Redesigning a minibinder against notothenioid interleukin-4

The target is interleukin-4 from Notothenioidei, possibly a single domain of it: MKNFNTQYLMVLMMIEMVYSAPHSKNLMKQIREETVNLLESKNMILHMFVPMTTITDCPRNVFCLAEKALKMPNNTEFLNFTDKLARQLSQYNQNHSFPCTLNTNEKIKLVKLLKDLKDCADKMCNLQ

The starting design is a 63-residue minibinder: MSSAPIEGETVADRYDRLFQAIYRVVMARGEPTEEDFRFLDSLEDGGEADVEALERRLEKLRA

Predicted complex (target, then binder):
Amino acid sequence: MKNFNTQYLMVLMMIEMVYSAPHSKNLMKQIREETVNLLESKNMILHMFVPMTTITDCPRNVFCLAEKALKMPNNTEFLNFTDKLARQLSQYNQNHSFPCTLNTNEKIKLVKLLKDLKDCADKMCNLQ
Amino acid sequence: MSSAPIEGETVADRYDRLFQAIYRVVMARGEPTEEDFRFLDSLEDGGEADVEALERRLEKLRA
Repeated sequence: MKNFNTQYLMVLMMIEMVYSAPHSKNLMKQIREETVNLLESKNMILHMFVPMTTITDCPRNVFCLAEKALKMPNNTEFLNFTDKLARQLSQYNQNHSFPCTLNTNEKIKLVKLLKDLKDCADKMCNLQ
Repeated sequence: MSSAPIEGETVADRYDRLFQAIYRVVMARGEPTEEDFRFLDSLEDGGEADVEALERRLEKLRA
């Protein structure tokens, strides 16, 4: 009987993890906040190019595209700068699978990707 | 270290290598200057012209 409450609480916590709607809103807010933090840092890395196109309509797979684009550069300073955002995107994409393929023939500056990503994250956070 | 082209290197790989070299020189001296950011703002698409601009900038920084 004394361990029954612990087992019940663990089941409730796992049920909450399965119903991820509140979790998705919090994670999208974190993605938005980290994107803003990077933009406001004024770091030279913002001027590196990533394999990505300009985003005009926030496609369903935009967060898949962003994750892949942030993981493509083979540059330690870039990867350290974007690490937290890339991990947040990876976590979001594990629960919202919209497969994507990068077009590596087009490039934009990281700063442009982050501005476009912020706009998409804003739209997701403001959905009613 | 070397700014010379590497055999089999793509334009994109050369851009990234030269950008990293500039980044390291600038950061070793402290914070980036307004001139550094004006230069970075001039980069357009990461193509051949930008690679040439990076080569010239790195040469200037090491002089």

All structures here are computed rather than measured, so every effect on binding is a prediction.

The first step, Y15F+F37W+L43A, is strongly disfavored by the calculation against the starting design, which remains the baseline. Originally, binder Tyr15 rests on target Phe49, Phe37 lies against target Met44, and the backbone of Leu43 hydrogen-bonds to target Lys109. With a hydroxyl removed, a ring enlarged and a side chain shortened, no reliable complex emerges, and no single change can be blamed.

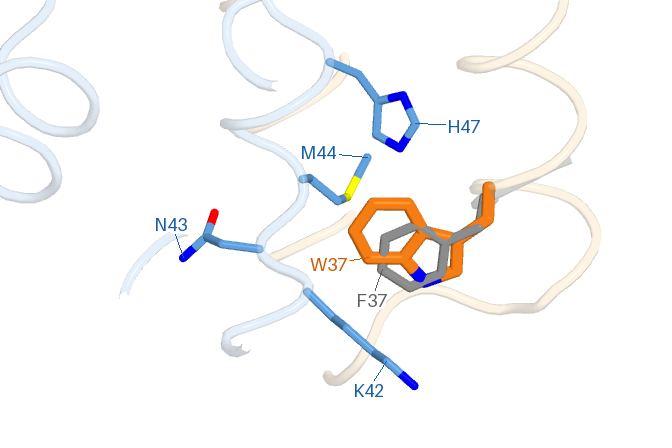
F37W near target Lys42, Asn43, Met44 and His47, with the old side chain gray, the new one orange and target residues blue. Here and below, any dashes link polar atoms that lie close in one sampled model; the text goes by what most predictions agree on, which may be fewer bonds.

R24K+L43Y+D45F is predicted to impair binding severely and is dropped. Binder Arg24, on the first helix, forms a salt bridge with target Glu77, while Asp45, in the same loop as Leu43, grazes target Phe49 and Lys107. Lysine keeps the positive charge, but the loop gains two bulky rings, and the binder's placement becomes uncertain.

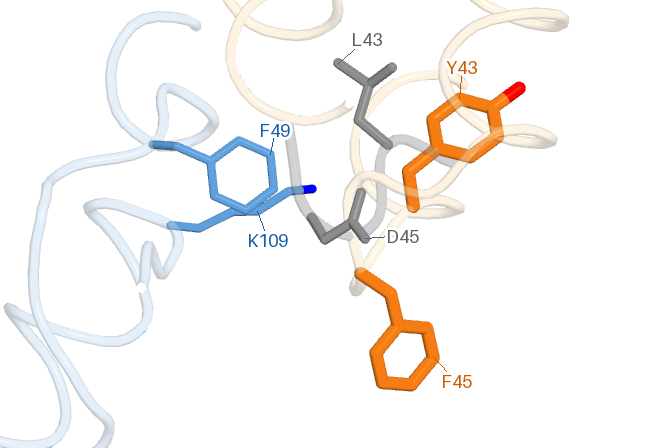
L43Y and D45F beside target Phe49 and Lys109.

With F19L+F37Y, the modelled interface deteriorates sharply, and the baseline stays. Binder Phe19 spans target Met44, His47 and Met48, and Phe37 on the second helix shares Met44. Shrinking one side chain and adding a polar hydroxyl to the other may spoil this largely hydrophobic fit, though there is no dependable structure to check.

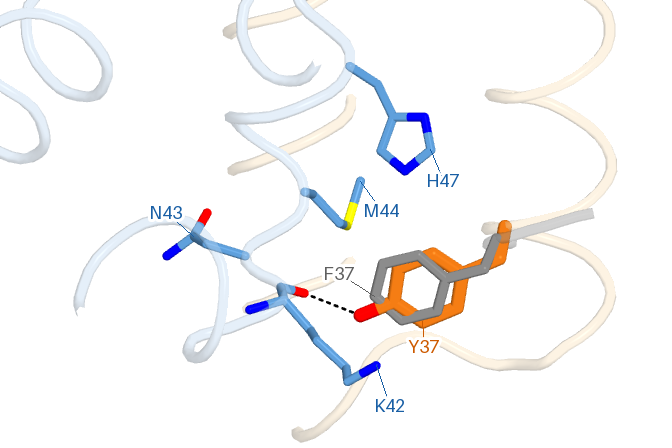
F37Y with target Lys42, Asn43, Met44 and His47.

L43Y alone scores far below the baseline, with no convincing bound arrangement. Binder Leu43 reaches target Lys109 through its backbone, yet the side chain evidently matters, perhaps because it shapes the loop. This change could by itself account for the earlier result with R24K+L43Y+D45F.

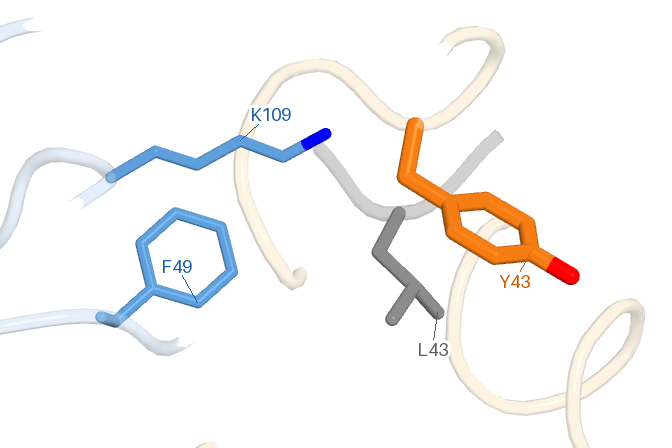
L43Y near target Phe49 and Lys109.

Q20R+A21E leaves predicted binding about the same and is not kept. Binder Gln20 hydrogen-bonds to target Glu77, whereas the longer arginine bonds to the backbone of target Asn74, apparently an even trade. Binder position 21 has no lasting contact as either alanine or glutamate.

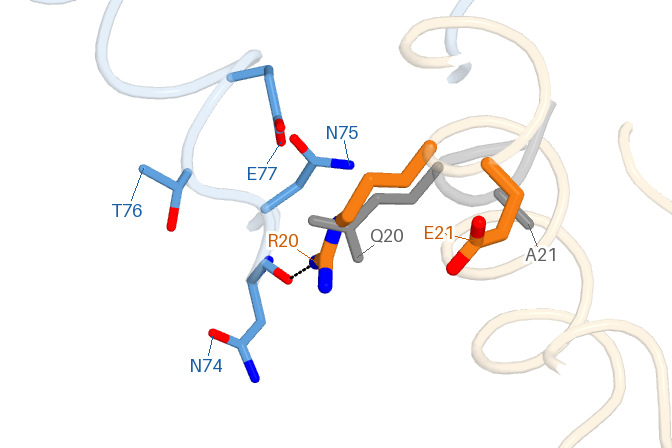
Q20R and A21E with target Asn74, Asn75, Thr76 and Glu77.

F19L+V26P+E44D is expected to hurt badly and is discarded. Binder Phe19 and Val26 both lean on target Met44, while Glu44 only brushes target Phe49. The variant cannot be placed with confidence. Proline tends to disrupt helices, making it a plausible culprit, but the loss of the Phe19 ring may contribute too.

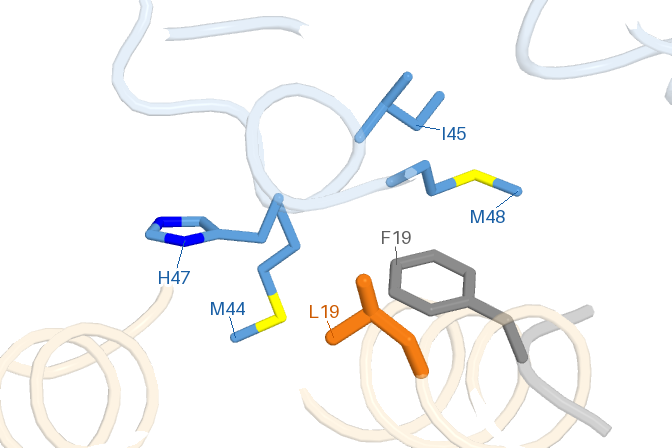
F19L facing target Met44, Ile45, His47 and Met48.

F19V on its own is disfavored by the calculation and set aside. The binder's valine still meets target Met48 but no longer reaches Met44 or His47. A small branched side chain covers less surface than a phenyl ring, which probably explains the cost.

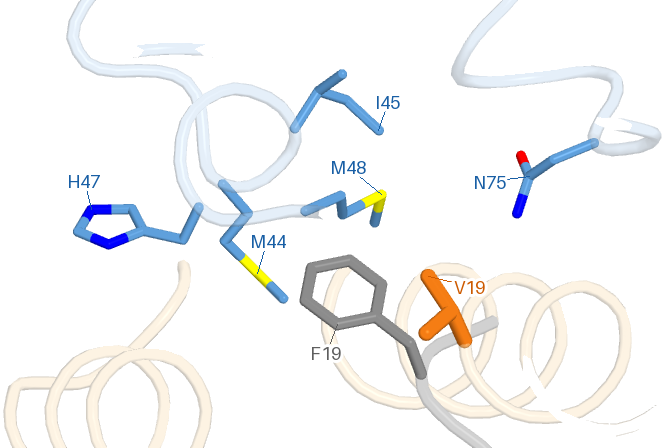
F19V with target Met44, Ile45, His47, Met48 and Asn75.

The modelled interface deteriorates with V26S+L43F, so neither change stays. Small, polar serine at binder position 26 hardly reaches target Met44, where valine sat snugly. Binder Phe43 keeps the backbone bond to target Lys109. The lost hydrophobic contact is the visible difference, although the phenylalanine may carry its own cost.

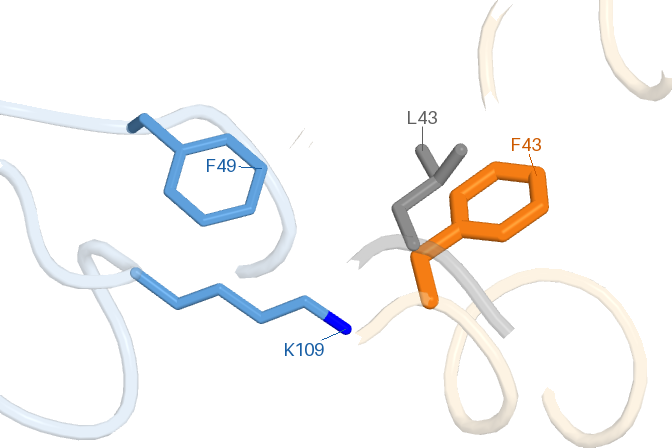
L43F beside target Phe49 and Lys109.

D50F is predicted to impair binding and is left behind. Binder Asp50, on the third helix, only skims target Phe49, and phenylalanine makes no consistent contact at all. The two rings do not pair up, and so faint a lost contact hardly explains the decline.

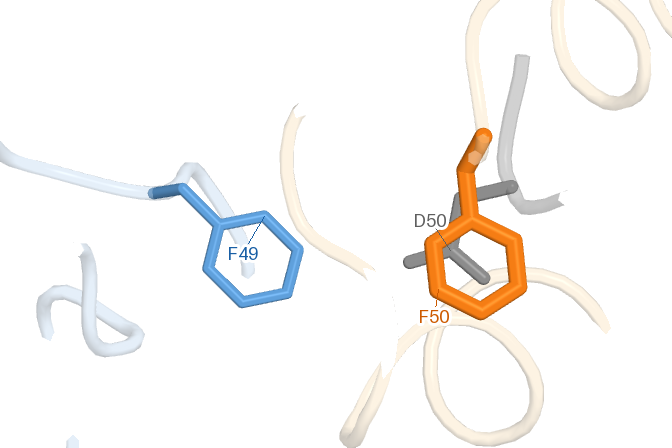
D50F and target Phe49.

E44S scores level with the baseline, which is retained. Glutamate and serine at this binder loop position both just graze target Phe49, suggesting that neither the length nor the charge matters much.

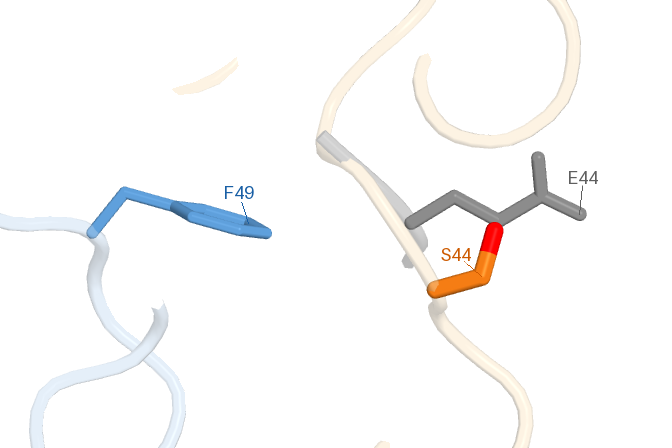
E44S near target Phe49.

Q20D+L40E+D50N is heavily disfavored, yields no trustworthy complex and is dropped. Binder Leu40 normally lies on target Met44 and His47, with its backbone bonded to Lys109, so glutamate would put a charge into a nonpolar contact. Aspartate at binder position 20 could also repel target Glu77, the partner of Gln20. Neither effect can be separated from the milder change at Asp50, near target Phe49.

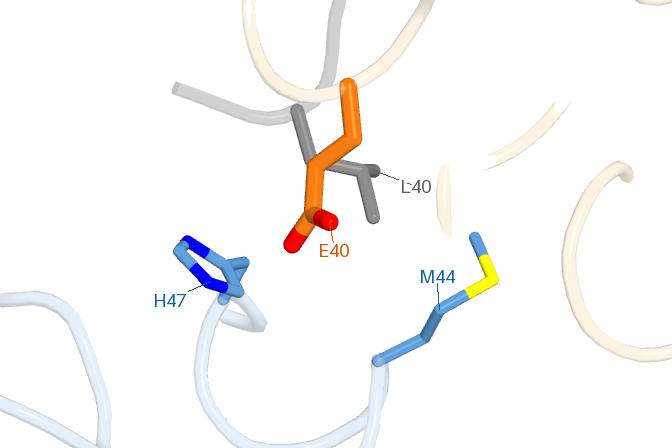
L40E against target Met44 and His47.

D16N+F19V+R57Y is predicted to improve binding and becomes the baseline. Binder Asp16 made only glancing contact with target Met48 and Asn75. Neutral Asn16 settles against Met48, hydrogen-bonds to the backbone of target Phe49, and uses its own backbone to bond to Asn75. Binder Val19 again reaches only Met48, and position 57 stays clear of the target before and after.

Elsewhere in the binder, Ala12 now meets target Lys107 and Gln20 gains packing and a hydrogen bond with target Asn75, while Leu40 loses its bond to Lys109. Since F19V alone is predicted to hurt, its companions appear to make the difference. Asn16 is the likelier source, as its amide can donate hydrogen bonds that aspartate cannot, but it is never tested alone.

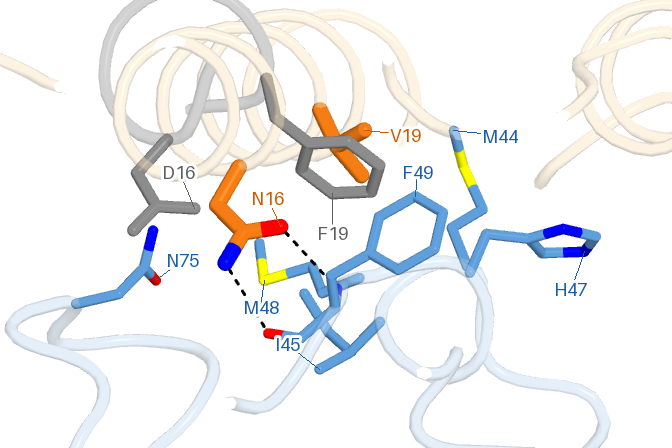
F19V and D16N with target Met44, His47, Met48, Phe49 and Asn75.

A12Q scores far below this new baseline and is not kept. The binder's glutamine touches target Phe49 as well as Lys107, and Tyr23 picks up target Asn43. However, binder Tyr15 loses a hydrogen bond to the backbone of target His47, and Gln20 stops packing against Asn75. The long polar side chain may nudge the first helix out of position.

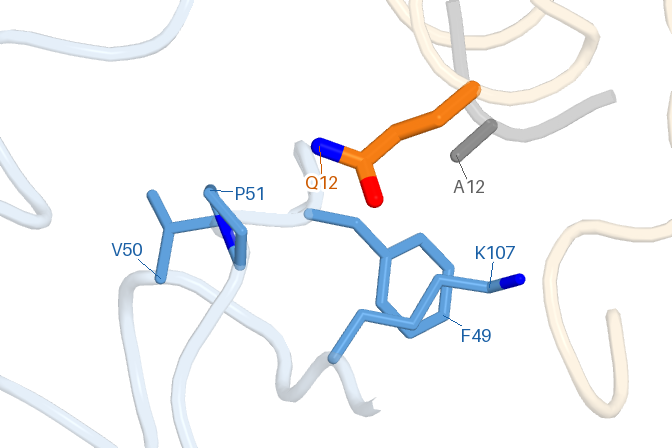
A12Q with target Phe49, Val50, Pro51 and Lys107.

Q20R+R24E+F37L is expected to hurt greatly, and the baseline holds. Binder Gln20 engages target Asn75 and Glu77, Arg24 pairs with Glu77, and Phe37 covers target Lys42 and Met44. The variant has no credible docked position. Turning a salt bridge into a meeting of negative charges is an obvious suspect, though the other changes may share the blame.

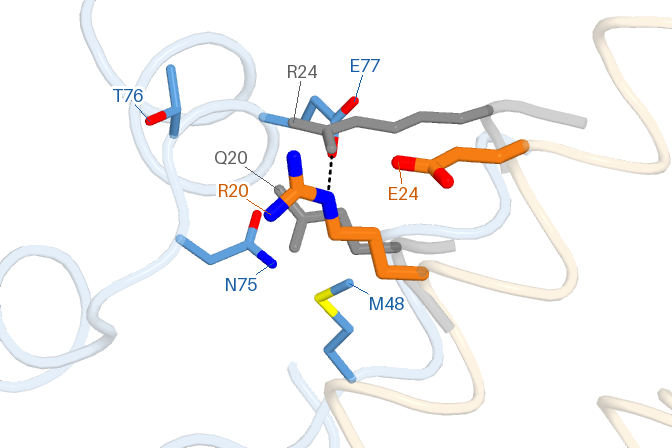
Q20R and R24E near target Met48, Asn75, Thr76 and Glu77.

The modelled interface improves with A12V+D13E, and both changes carry forward. Binder Val12 extends alanine's contact with target Lys107 to Phe49, while position 13 stays out of steady contact. Glutamine reached the same target residues, so contact alone is not enough. Valine's compact, nonpolar shape probably fits better, although Glu13 may contribute indirectly.

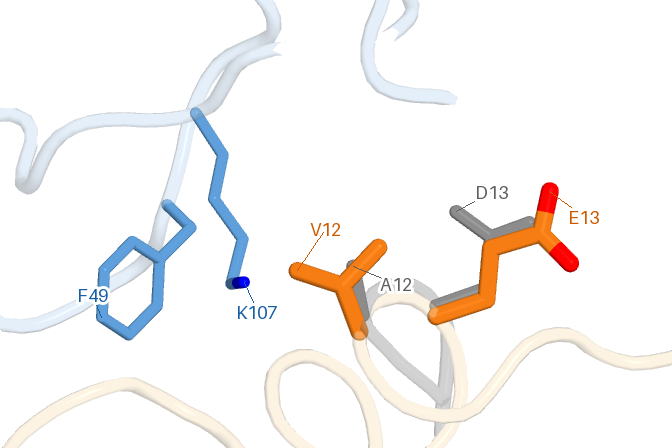
A12V and D13E beside target Phe49 and Lys107.

F39L is favored by the calculation and joins the baseline. Neither side chain at this position on the binder's second helix holds a contact with the target. Its neighbors shift, though: Phe37 renews its packing on target Met44 and Leu40 recovers its backbone bond to Lys109, while Arg24 packs less against Glu77. Leucine may let the helix sit more comfortably.

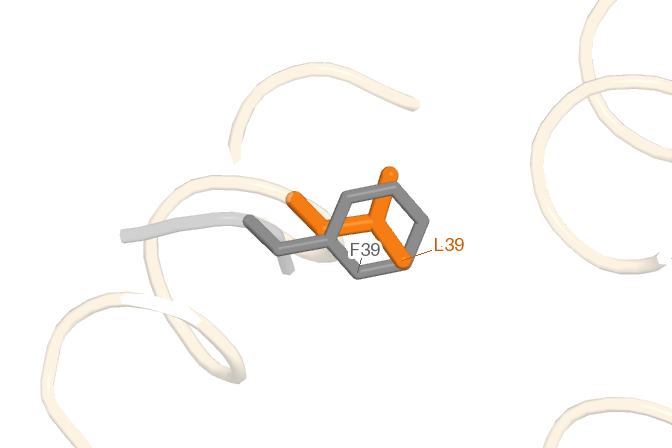
F39L, with no target residue close enough to be drawn.

V26A+Y57R is predicted to impair binding and is not adopted. Alanine at binder position 26 loses valine's contact with target Met44, and position 57 remains away from the interface. Binder Asp36 moves against Met44, and Asn16 loses its backbone bond to target Asn75. Together with the serine variant, this suggests that position 26 needs hydrophobic bulk, though neither is tested alone.

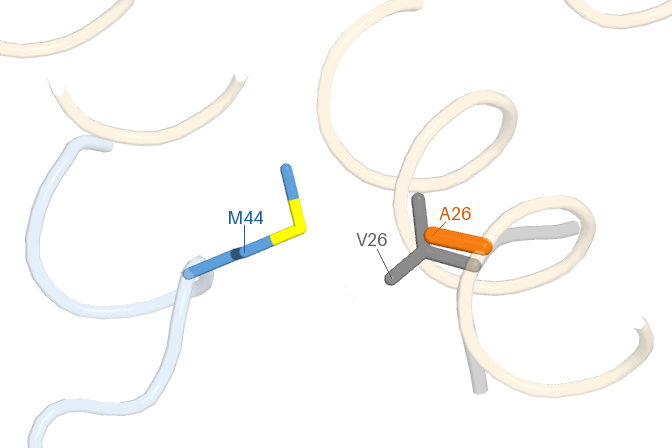
V26A next to target Met44.

The best design overall carries A12V+D13E+D16N+F19V+F39L+R57Y. It scores far above the start, and its interface is predicted with confidence: MSSAPIEGETVVERYNRLVQAIYRVVMARGEPTEEDFRLLDSLEDGGEADVEALERYLEKLRA

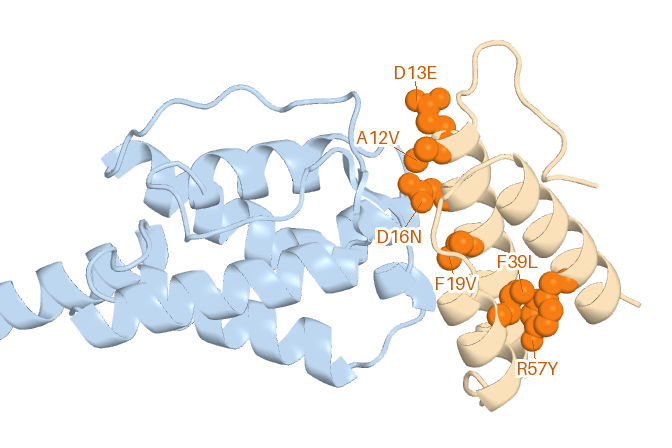
The whole final complex, with the target pale blue, the binder pale orange and side chains that differ from the start as orange spheres.

For this target, the predictions favor a hydrophobic cover over Met44, supplied by binder Ile22, Tyr23, Val26, Pro32, Phe37 and Leu40. Beside it, binder Val19 and Asn16 lie against target Met48, although valine at 19 is favored only in the company of D16N+R57Y. A compact nonpolar residue such as valine suits binder position 12, against target Lys107.

The predictions also favor polar partners around that patch. Binder Tyr15 rests on target Phe49 and bonds to the His47 backbone, and a neutral amide at position 16 bonds to the Phe49 backbone. Binder Gln20 and positively charged Arg24 hold target Glu77. The backbones of binder Leu40 and Leu43 bond to target Lys109, and that of Asp45 to Lys107. Away from the interface, leucine is preferred to phenylalanine at binder position 39.

The clearest things to avoid in the binder are glutamine at 12, tyrosine at 43 and phenylalanine at 50, each disfavored on its own. Evidence from combined changes also argues, less firmly, against small residues or proline at 26, replacing Phe37, and negative charges at 20, 24 or 40.